The target is a MerR-like HTH DNA binding protein.

Target sequence: MKQTTLPAEDDTFIRPAEAAKLVGVNVRTLARWEDSGRLTAHRTAGGKRRYRRGDIIALITAQPA

Starting antibody Fv, numbered sequentially along each chain: VH: QVQLVQSGAEVKKPGSSVKVSCKASGGSISDFAISWVRQAPGQGLEWMGWILPLISLANYAQKFQGRVIITADESSNTAYMELNSLKSEDTAVYYCAKRPNYNDEGFGDDSTGALDIWGQGTMVTVSS VL: DIVLTQTPLSLPVSLGDQASISCRSSQSLLDDLGDTFLHWYLQKPGQSPKLLIYKVSNRASGVPDRFSGSGSGTDFTLKISRVEAEDLGVYFCSQGLSMVSLTFGAGTKLELK

Predicted complex (target, then binder):
């Protein structure tokens, strides 16, 4: 039985540690995705990295070539 | 260290279903993905799918899409794999195995797709 | 799906022999950042698989240095410099290039002559 969050939560922005926990990967894996262009990080006014929740989840559900 | 302990062996008739459990201890299942992998007698390993328990998101190998359901219960720290419409070809040992914890510095940051801890396996025999 | 082809399927040895096992991938396992996601597992008789080598050449914790991995792109090798009795079993290569799916080679059985 699959439970998923509502689509509106996918537009929230989360910290790297939260993203890592959410999808069960290390923060270095997130950096790898960002460096390869698969994931776009957004920055706060203070320069801190944030990720769109929906973007993170899509990477683990997509079928790459 | 995390340990994965699976439910006991099962004997099933063709057309029935089986549900195998995989209980984690020494860590929360919300901290890692769990894959299910099976091995027919004398054969190799076949990946069936994974679940990310924190968000209840499962993904299945195309061969098993429509027959397998992978779930998790965070309150009991247990993952489950249910295989429906069993055939004799489904006779196998079924393993759960985990990806490294999202914050594990051992080899998690560089070990994409590795399975570092495996359950003991559950023999499922399908015979008429 | 990415297909992994292992050779040989059976490798008879005497204790103390050097052993070499090949794994060939249908596609490059190199990602955009220069990492190669080819892993090796050992399944001893009656046991679950155990991670032996990750990302081509990195030994998992507790794995003796007589095990070494090498290769690039599509062609990979696991070597055992001096086979011991505890090394007997079936060796599987595996790929995890995407986070979405995994595949395994058919296995190589390391056994006594």
């Amino acid at each position: 039985m699959k439970q998923t969050t509502l689509p509106a939560e996918d537009d929230t922005f989360i910290r790297p540690a939260e993203a890592a926990k959410l999808v069960g990967v290390n923060v270095r894996t997130l950096a790898r995705w960002e460096d390869s262009g698969r994931l776009t990080a957004h920055r706060t006014a203070g320069g801190k990295r944030r990720y769109r929740r929906g973007d993170i989840i899509a990477l683990i559900t997509a079928q790459p070539a | 260290q995390v340990q994965l302990v699976q439910s006991g062996a099962e004997v099933k008739k063709p057309g029935s279903s089986v549900k195998v459990s995989c209980k984690a201890s020494g860590g929360s299942i919300s901290d890692f993905a769990i894959s299910w992998v099976r091995q027919a007698p004398g054969q190799g390993l076949e990946w069936m799918g994974w679940i990310l328990p924190l968000i209840s998101l499962a993904n299945y190998a195309q061969k098993f899409q429509g027959r397998v359901i992978i779930t998790a219960d965070e309150s009991s720290n247990t993952a489950y794999m249910e295989l429906n419409s069993l055939k004799s070809e489904d006779t196998a040992v079924y393993y759960c195995a985990k990806r490294p914890n999202y914050n594990d510095e051992g080899f998690g940051d560089d070990s994409t797709g590795a399975l570092d801890i495996w359950g003991q396996g559950t023999m499922v025999t399908v015979s008429s | 799906d990415i297909v992994l082809t292992q050779t040989p399927l059976s490798l008879p040895v005497s204790l103390g022999d050097q052993a070499s096992i090949s794994c060939r991938s249908s596609q490059s396992l190199l990602d955009d950042l220069g990492d190669t996601f080819l892993h090796w597992y050992l399944q001893k008789p009656g046991q679950s698989p155990k991670l032996l080598i990750y990302k081509v050449s990195n030994r998992a914790s507790g794995v003796p240095d007589r095990f070494s991995g090498s290769g690039s792109g599509t062609d990979f090798t696991l070597k055992i410099s001096r086979v011991e009795a505890e090394d007997l079993g079936v060796y599987f290569c595996s790929q995890g290039l995407s986070m979405v799916s995994l595949t395994f080679g058919a296995g190589t059985k390391l056994e006594l002559k």

All structures and binding outcomes here are computed predictions, not measurements.

Problem: What does the replacement VH I55L do in CDR-H2?

Solution: It is predicted to weaken binding, so the starting design remains the current lead. Leucine only moves the branch point of the side chain, and neither design is placed reliably enough on the target to show why that matters.

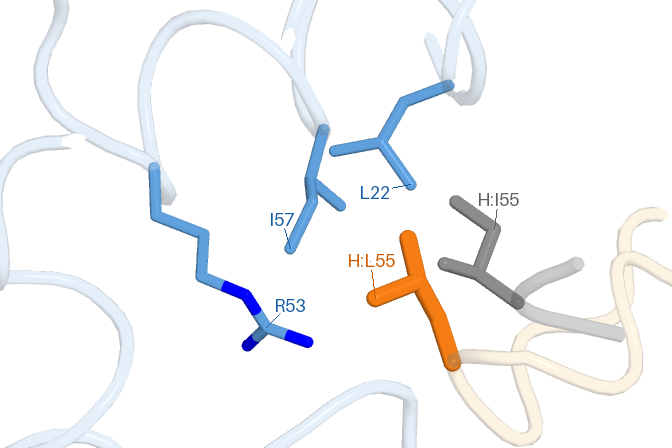
VH I55L near target L22, R53 and I57, with the old side chain gray, the new one orange and target residues blue. Dashes in these pictures mark polar contacts in a single prediction; some don't hold up in repeat predictions, and the text doesn't count them.

Problem: What if VH L54V in CDR-H2 comes with VH P100W and D109F in CDR-H3?

Solution: The combination scores below the current lead and is dropped. It shortens a leucine and trades a rigid proline and a negative charge for aromatic rings. With no dependable binding geometry before or after, the cause stays open.

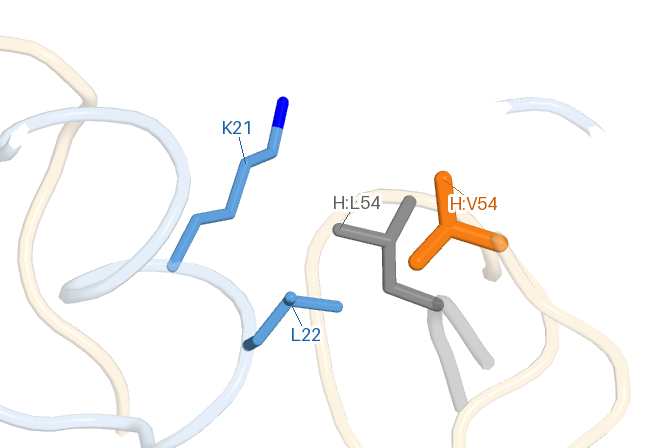
VH L54V beside target K21 and L22.

Problem: How does VH I55P fare in CDR-H2?

Solution: Predicted binding is reduced, and isoleucine stays. Proline restricts the backbone and may distort the loop, but the modelled complexes are too uncertain to confirm this.

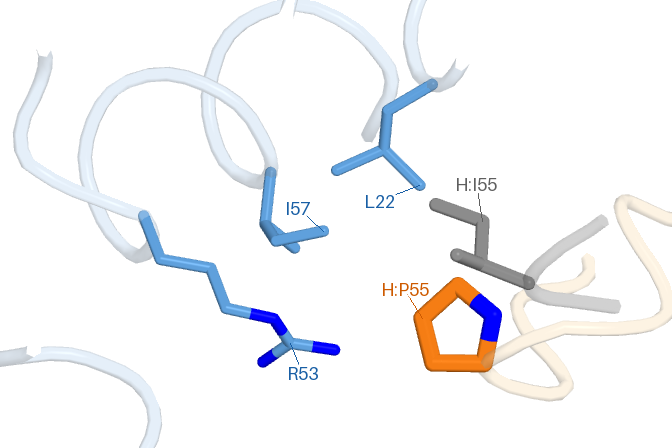
VH I55P with target L22, R53 and I57.

Problem: What happens with VH A33Y in CDR-H1?

Solution: It is predicted to strengthen binding and becomes the current lead. The antibody now settles into a well-defined position, where the tyrosine hydrogen-bonds to the backbone of target L22 and rests against target V23. A ring tipped with a hydroxyl can meet both nonpolar side chains and exposed backbone, probably providing an anchor that alanine is too small to offer.

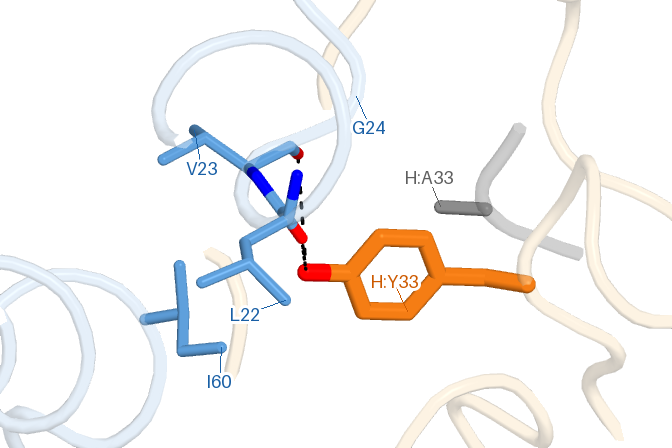
VH A33Y among target L22, V23, G24 and I60.

Problem: Does removing a charge with VH D110N in CDR-H3 matter?

Solution: The replacement is expected to help and is carried forward. Both side chains lie against target V25, so the contacts alone do not explain the gain. A neutral amide may be easier to bury beside valine than a charged carboxylate.

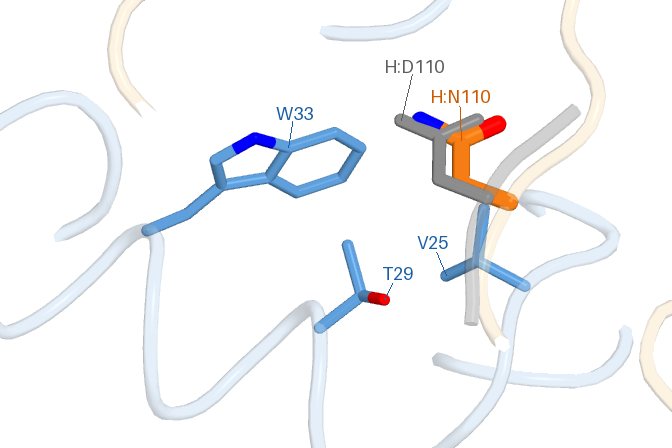
VH D110N near target V25, T29 and W33.

Problem: What comes of combining VH Y33W, VH D109V and VL D32Q, in CDR-H1, CDR-H3 and CDR-L1?

Solution: Predicted binding is sharply reduced, and all three are discarded. In the current lead, VH Y33 holds target L22 and V23. VH D109 forms a salt bridge with target R28 and uses its backbone to hydrogen-bond to target N26 and T29, while VL D32 engages target S36 and R38. The variant has no reliable placement. Losing acids opposite arginines is a plausible cause, but so is the bulkier ring.

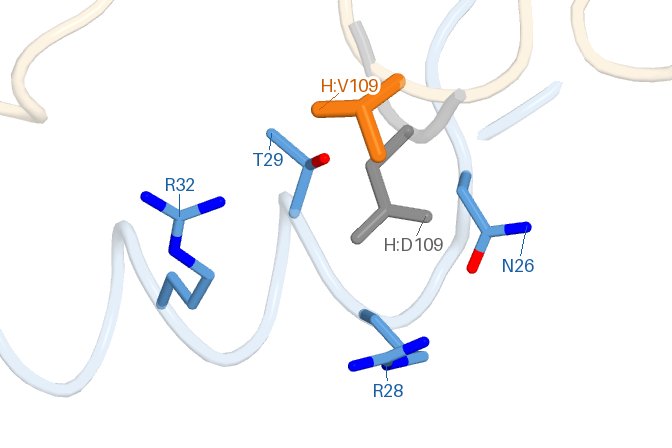
VH D109V with target N26, R28, T29 and R32.

Problem: What does an extra methyl group do in VL S98T, in CDR-L3?

Solution: Predicted binding is essentially unchanged, so serine stays. Serine touches target P64, whereas threonine makes no lasting contact. Elsewhere, VH R99 comes to rest against target G24, perhaps offsetting the loss.

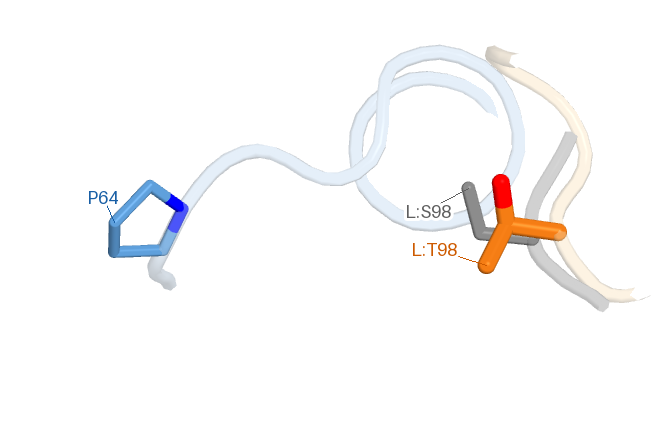
VL S98T beside target P64.

Problem: And the same swap further along the loop, VL S101T?

Solution: It scores about level with the current lead and is not kept. Neither side chain steadily touches the target. Other contacts shift in ways that may cancel: VH Y102, VH N110 and VL D35 gain interactions with target N26, T29 and R32, respectively, while some packing against target N26, Q63 and P64 disappears.

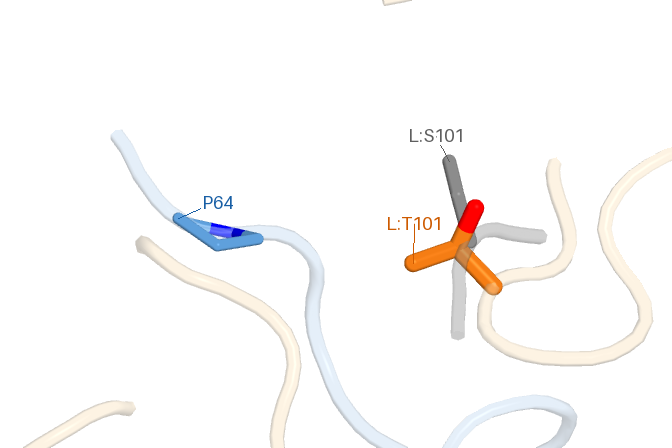
VL S101T near target P64.

Problem: What happens when VH Y102G removes a ring from CDR-H3?

Solution: Predicted binding stays about the same, and tyrosine is retained. It lies against target G24 and V25, while glycine instead makes a main-chain hydrogen bond with the backbone of target G24. That bond may make up for the missing ring.

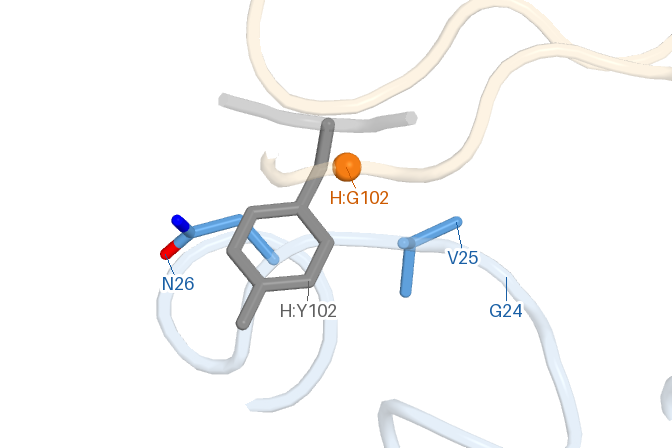
VH Y102G alongside target G24, V25 and N26.

Problem: How does the design respond to VL D32S in CDR-L1?

Solution: This is predicted to diminish binding and is set aside. Aspartate hydrogen-bonds to target S36 and forms a salt bridge with target R38, but serine only grazes S36. The lost charge pair probably outweighs new contacts from CDR-H3 to target N26 and T29.

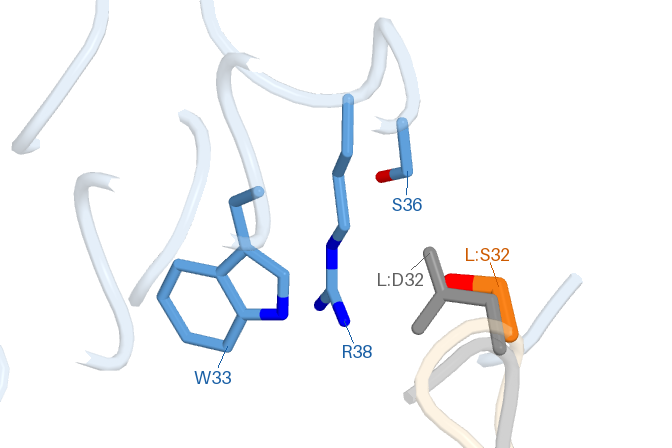
VL D32S with target W33, S36 and R38.

Problem: What about a large side chain there, VL D32W?

Solution: It is expected to hurt as well, so aspartate remains. Tryptophan leans against target S36 and R38 but supplies neither the hydrogen bond nor the salt bridge. Since small and large neutral residues both fall short, this position appears to need charge more than bulk.

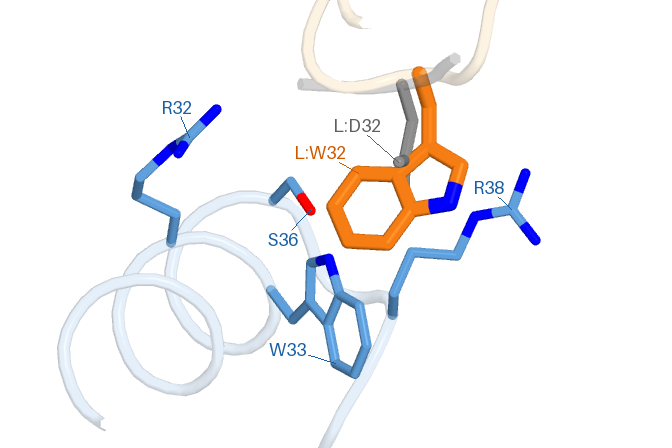
VL D32W among target R32, W33, S36 and R38.

Problem: What do VH Y33V, W50F and Y102F, one in each VH CDR, do together?

Solution: They score far below the current lead and are dropped. Beforehand, VH Y33 grips target L22 and V23, VH W50 touches target I60, and VH Y102 covers target G24 and V25. Afterwards, the complex has no trustworthy arrangement. The earlier gain from VH Y33 makes its removal a suspect, though this trial cannot separate the replacements.

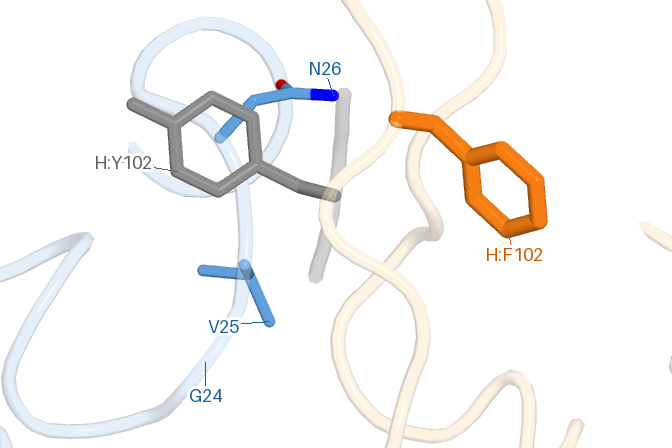
VH Y102F near target G24, V25 and N26.

Problem: Does VH A114L in CDR-H3 make a difference?

Solution: Predicted binding is improved, and leucine joins the current lead. Neither residue keeps contact with the target, but VH R99 gains packing against target G24. That contact also appears with VL S98T without benefit, so it is an incomplete explanation. The larger side chain may support the shape of the loop.

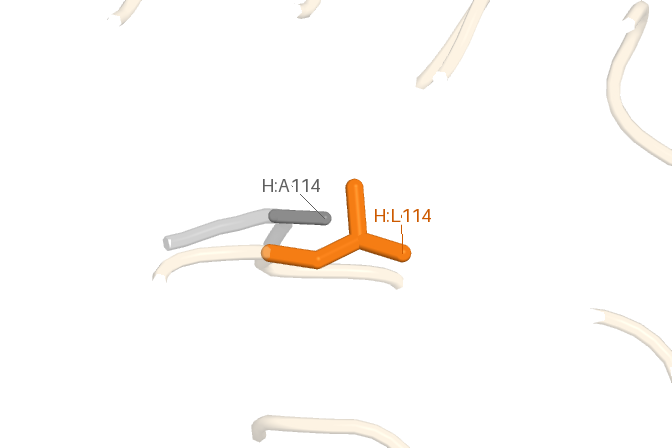
VH A114L, with no target residue close enough to draw.

Problem: What follows from VH N59W in CDR-H2, VH T112H in CDR-H3 and VL V100N in CDR-L3?

Solution: The set is predicted to boost binding, and all three are carried forward. VH N59 only brushes target I60, whereas tryptophan spreads over target T61, A62 and Q63. VH T112 hardly reaches target V25, while histidine sits against target V25 and W33. At VL position 100, packing against target T61 and A62 gives way to hydrogen bonds with the backbone of target I60 and A62.

CDR-H3 also rearranges its hydrogen bonds around target N26 and T29, and VH R99 lets go of target G24. Rings that fill gaps and an amide that pairs with exposed backbone are all plausible contributors, but none is tested alone.

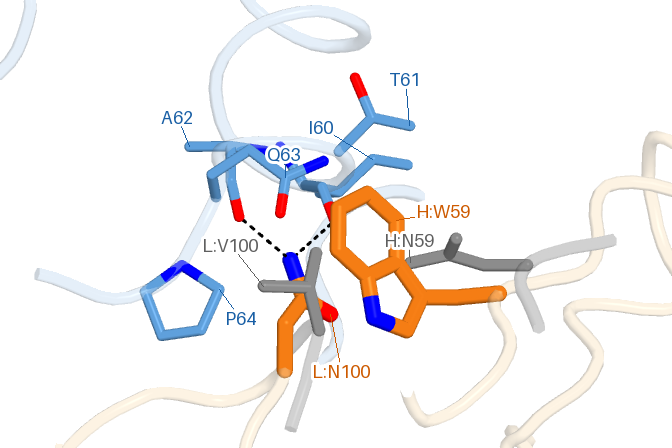
VL V100N and VH N59W along target I60 through P64.

Problem: How does VH L57P play out in CDR-H2?

Solution: It is predicted to weaken binding greatly, so leucine stays. Leucine nestles against target I60 and T61, and with proline the antibody no longer has a clear position. Lost nonpolar contact, a strained loop or both could be responsible.

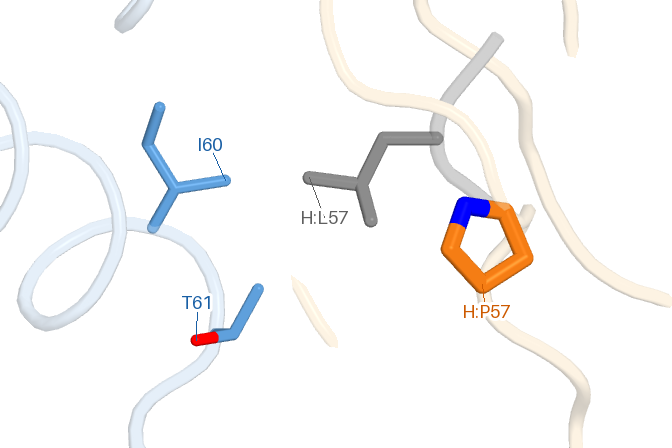
VH L57P beside target I60 and T61.

Problem: What does an acid do in CDR-H1, as VH Y33D?

Solution: It is expected to hurt badly and is rejected. Tyrosine covers target L22 and V23 and bonds to the L22 backbone, while the aspartate variant finds no convincing fit. A short, charged side chain probably suits this nonpolar patch poorly. Every design tried without tyrosine here lacks a reliable placement, although the valine and tryptophan variants carry other replacements too.

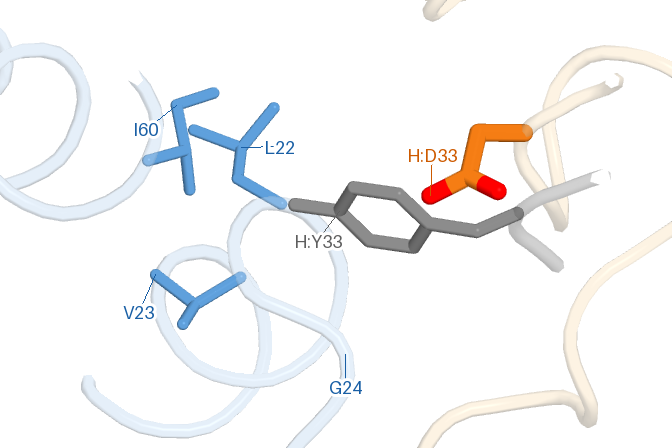
VH Y33D with target L22, V23, G24 and I60.

Problem: What is the effect of VH I55L in CDR-H2 with VH Y102L and E105D in CDR-H3?

Solution: Predicted binding is greatly reduced, and the current lead stands. VH position 55 touches target L22 either way. Leucine at VH position 102 keeps target G24 and V25 but loses target A20, K21 and the backbone bond to N26. VH D105, a carbon shorter than glutamate, loses the salt bridge to target R28, and VH D109 drops its hydrogen bond to target N26. Reach seems to matter, but the blame cannot be divided, especially as glycine is tolerated at VH position 102 in an earlier lead.

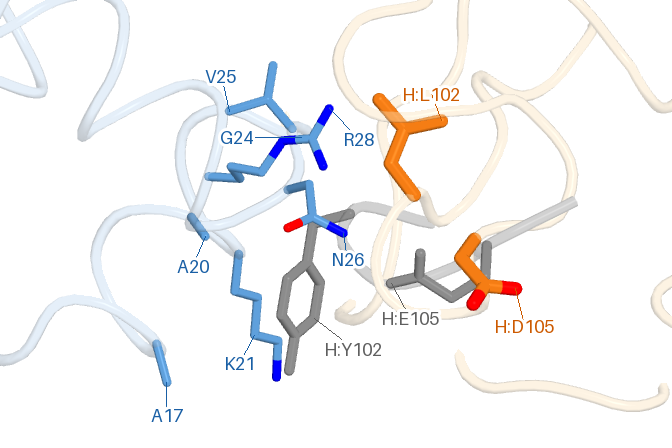
VH Y102L and E105D near target A20, K21, G24, V25, N26 and R28.

Problem: What does VL S98W do in CDR-L3?

Solution: It scores far below the current lead, and serine is kept. Tryptophan preserves the contact with target P64 and adds target A62, while other binder residues gain contacts with target I60 and T61. However, VH L57 loses its hold on both of those residues. The bulky ring may shift this end of the target into a less favorable position.

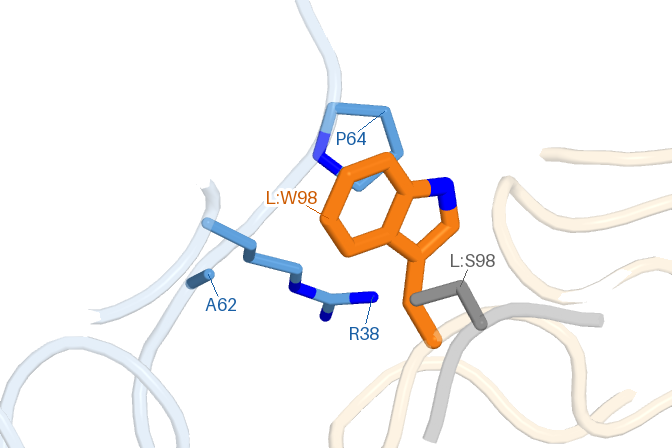
VL S98W with target R38, A62 and P64.

The best design overall carries VH A33Y, N59W, D110N, T112H and A114L, plus VL V100N. Its predicted binding is far better than that of the starting design, and its interface is modelled with confidence.

Final design: VH: QVQLVQSGAEVKKPGSSVKVSCKASGGSISDFYISWVRQAPGQGLEWMGWILPLISLAWYAQKFQGRVIITADESSNTAYMELNSLKSEDTAVYYCAKRPNYNDEGFGDNSHGLLDIWGQGTMVTVSS VL: DIVLTQTPLSLPVSLGDQASISCRSSQSLLDDLGDTFLHWYLQKPGQSPKLLIYKVSNRASGVPDRFSGSGSGTDFTLKISRVEAEDLGVYFCSQGLSMNSLTFGAGTKLELK

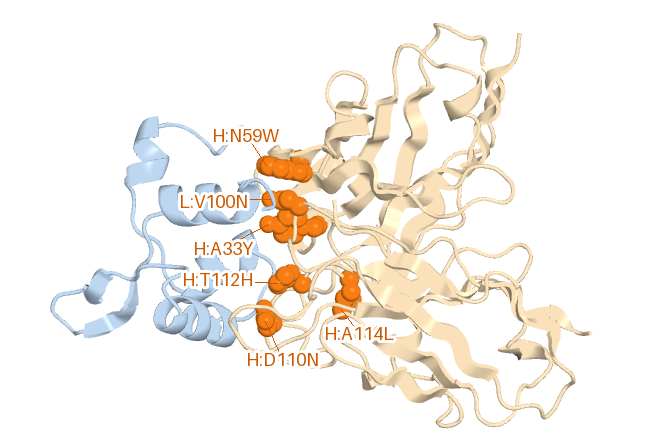
The final complex, with the target pale blue, the binder pale orange and side chains that differ from the start as orange spheres.

So what does this target want? The predictions favor a tyrosine at VH position 33, covering target L22 and V23 and bonding to the backbone, with nonpolar VH L52, L54 and I55 nearby. They also favor acids facing the target's arginines. VL D32 opposite target R38 is the best-tested case, while VH E105, VH D109 and VL D35 pair with target R28 or R32. Near target V25 and T29, neutral asparagine is preferred to aspartate at VH position 110.

Along target I60 to Q63, the favored combination is VH L57, a broad ring at VH W59 and a backbone-binding amide at VL N100. The last two are supported only as a set with VH H112. Leucine at VH position 114 appears to help indirectly.

The predictions argue against proline at VH positions 55 and 57, leucine at VH position 55, giving up VH Y33 or VL D32, and a side chain as bulky as tryptophan at VL position 98, even though it adds contacts.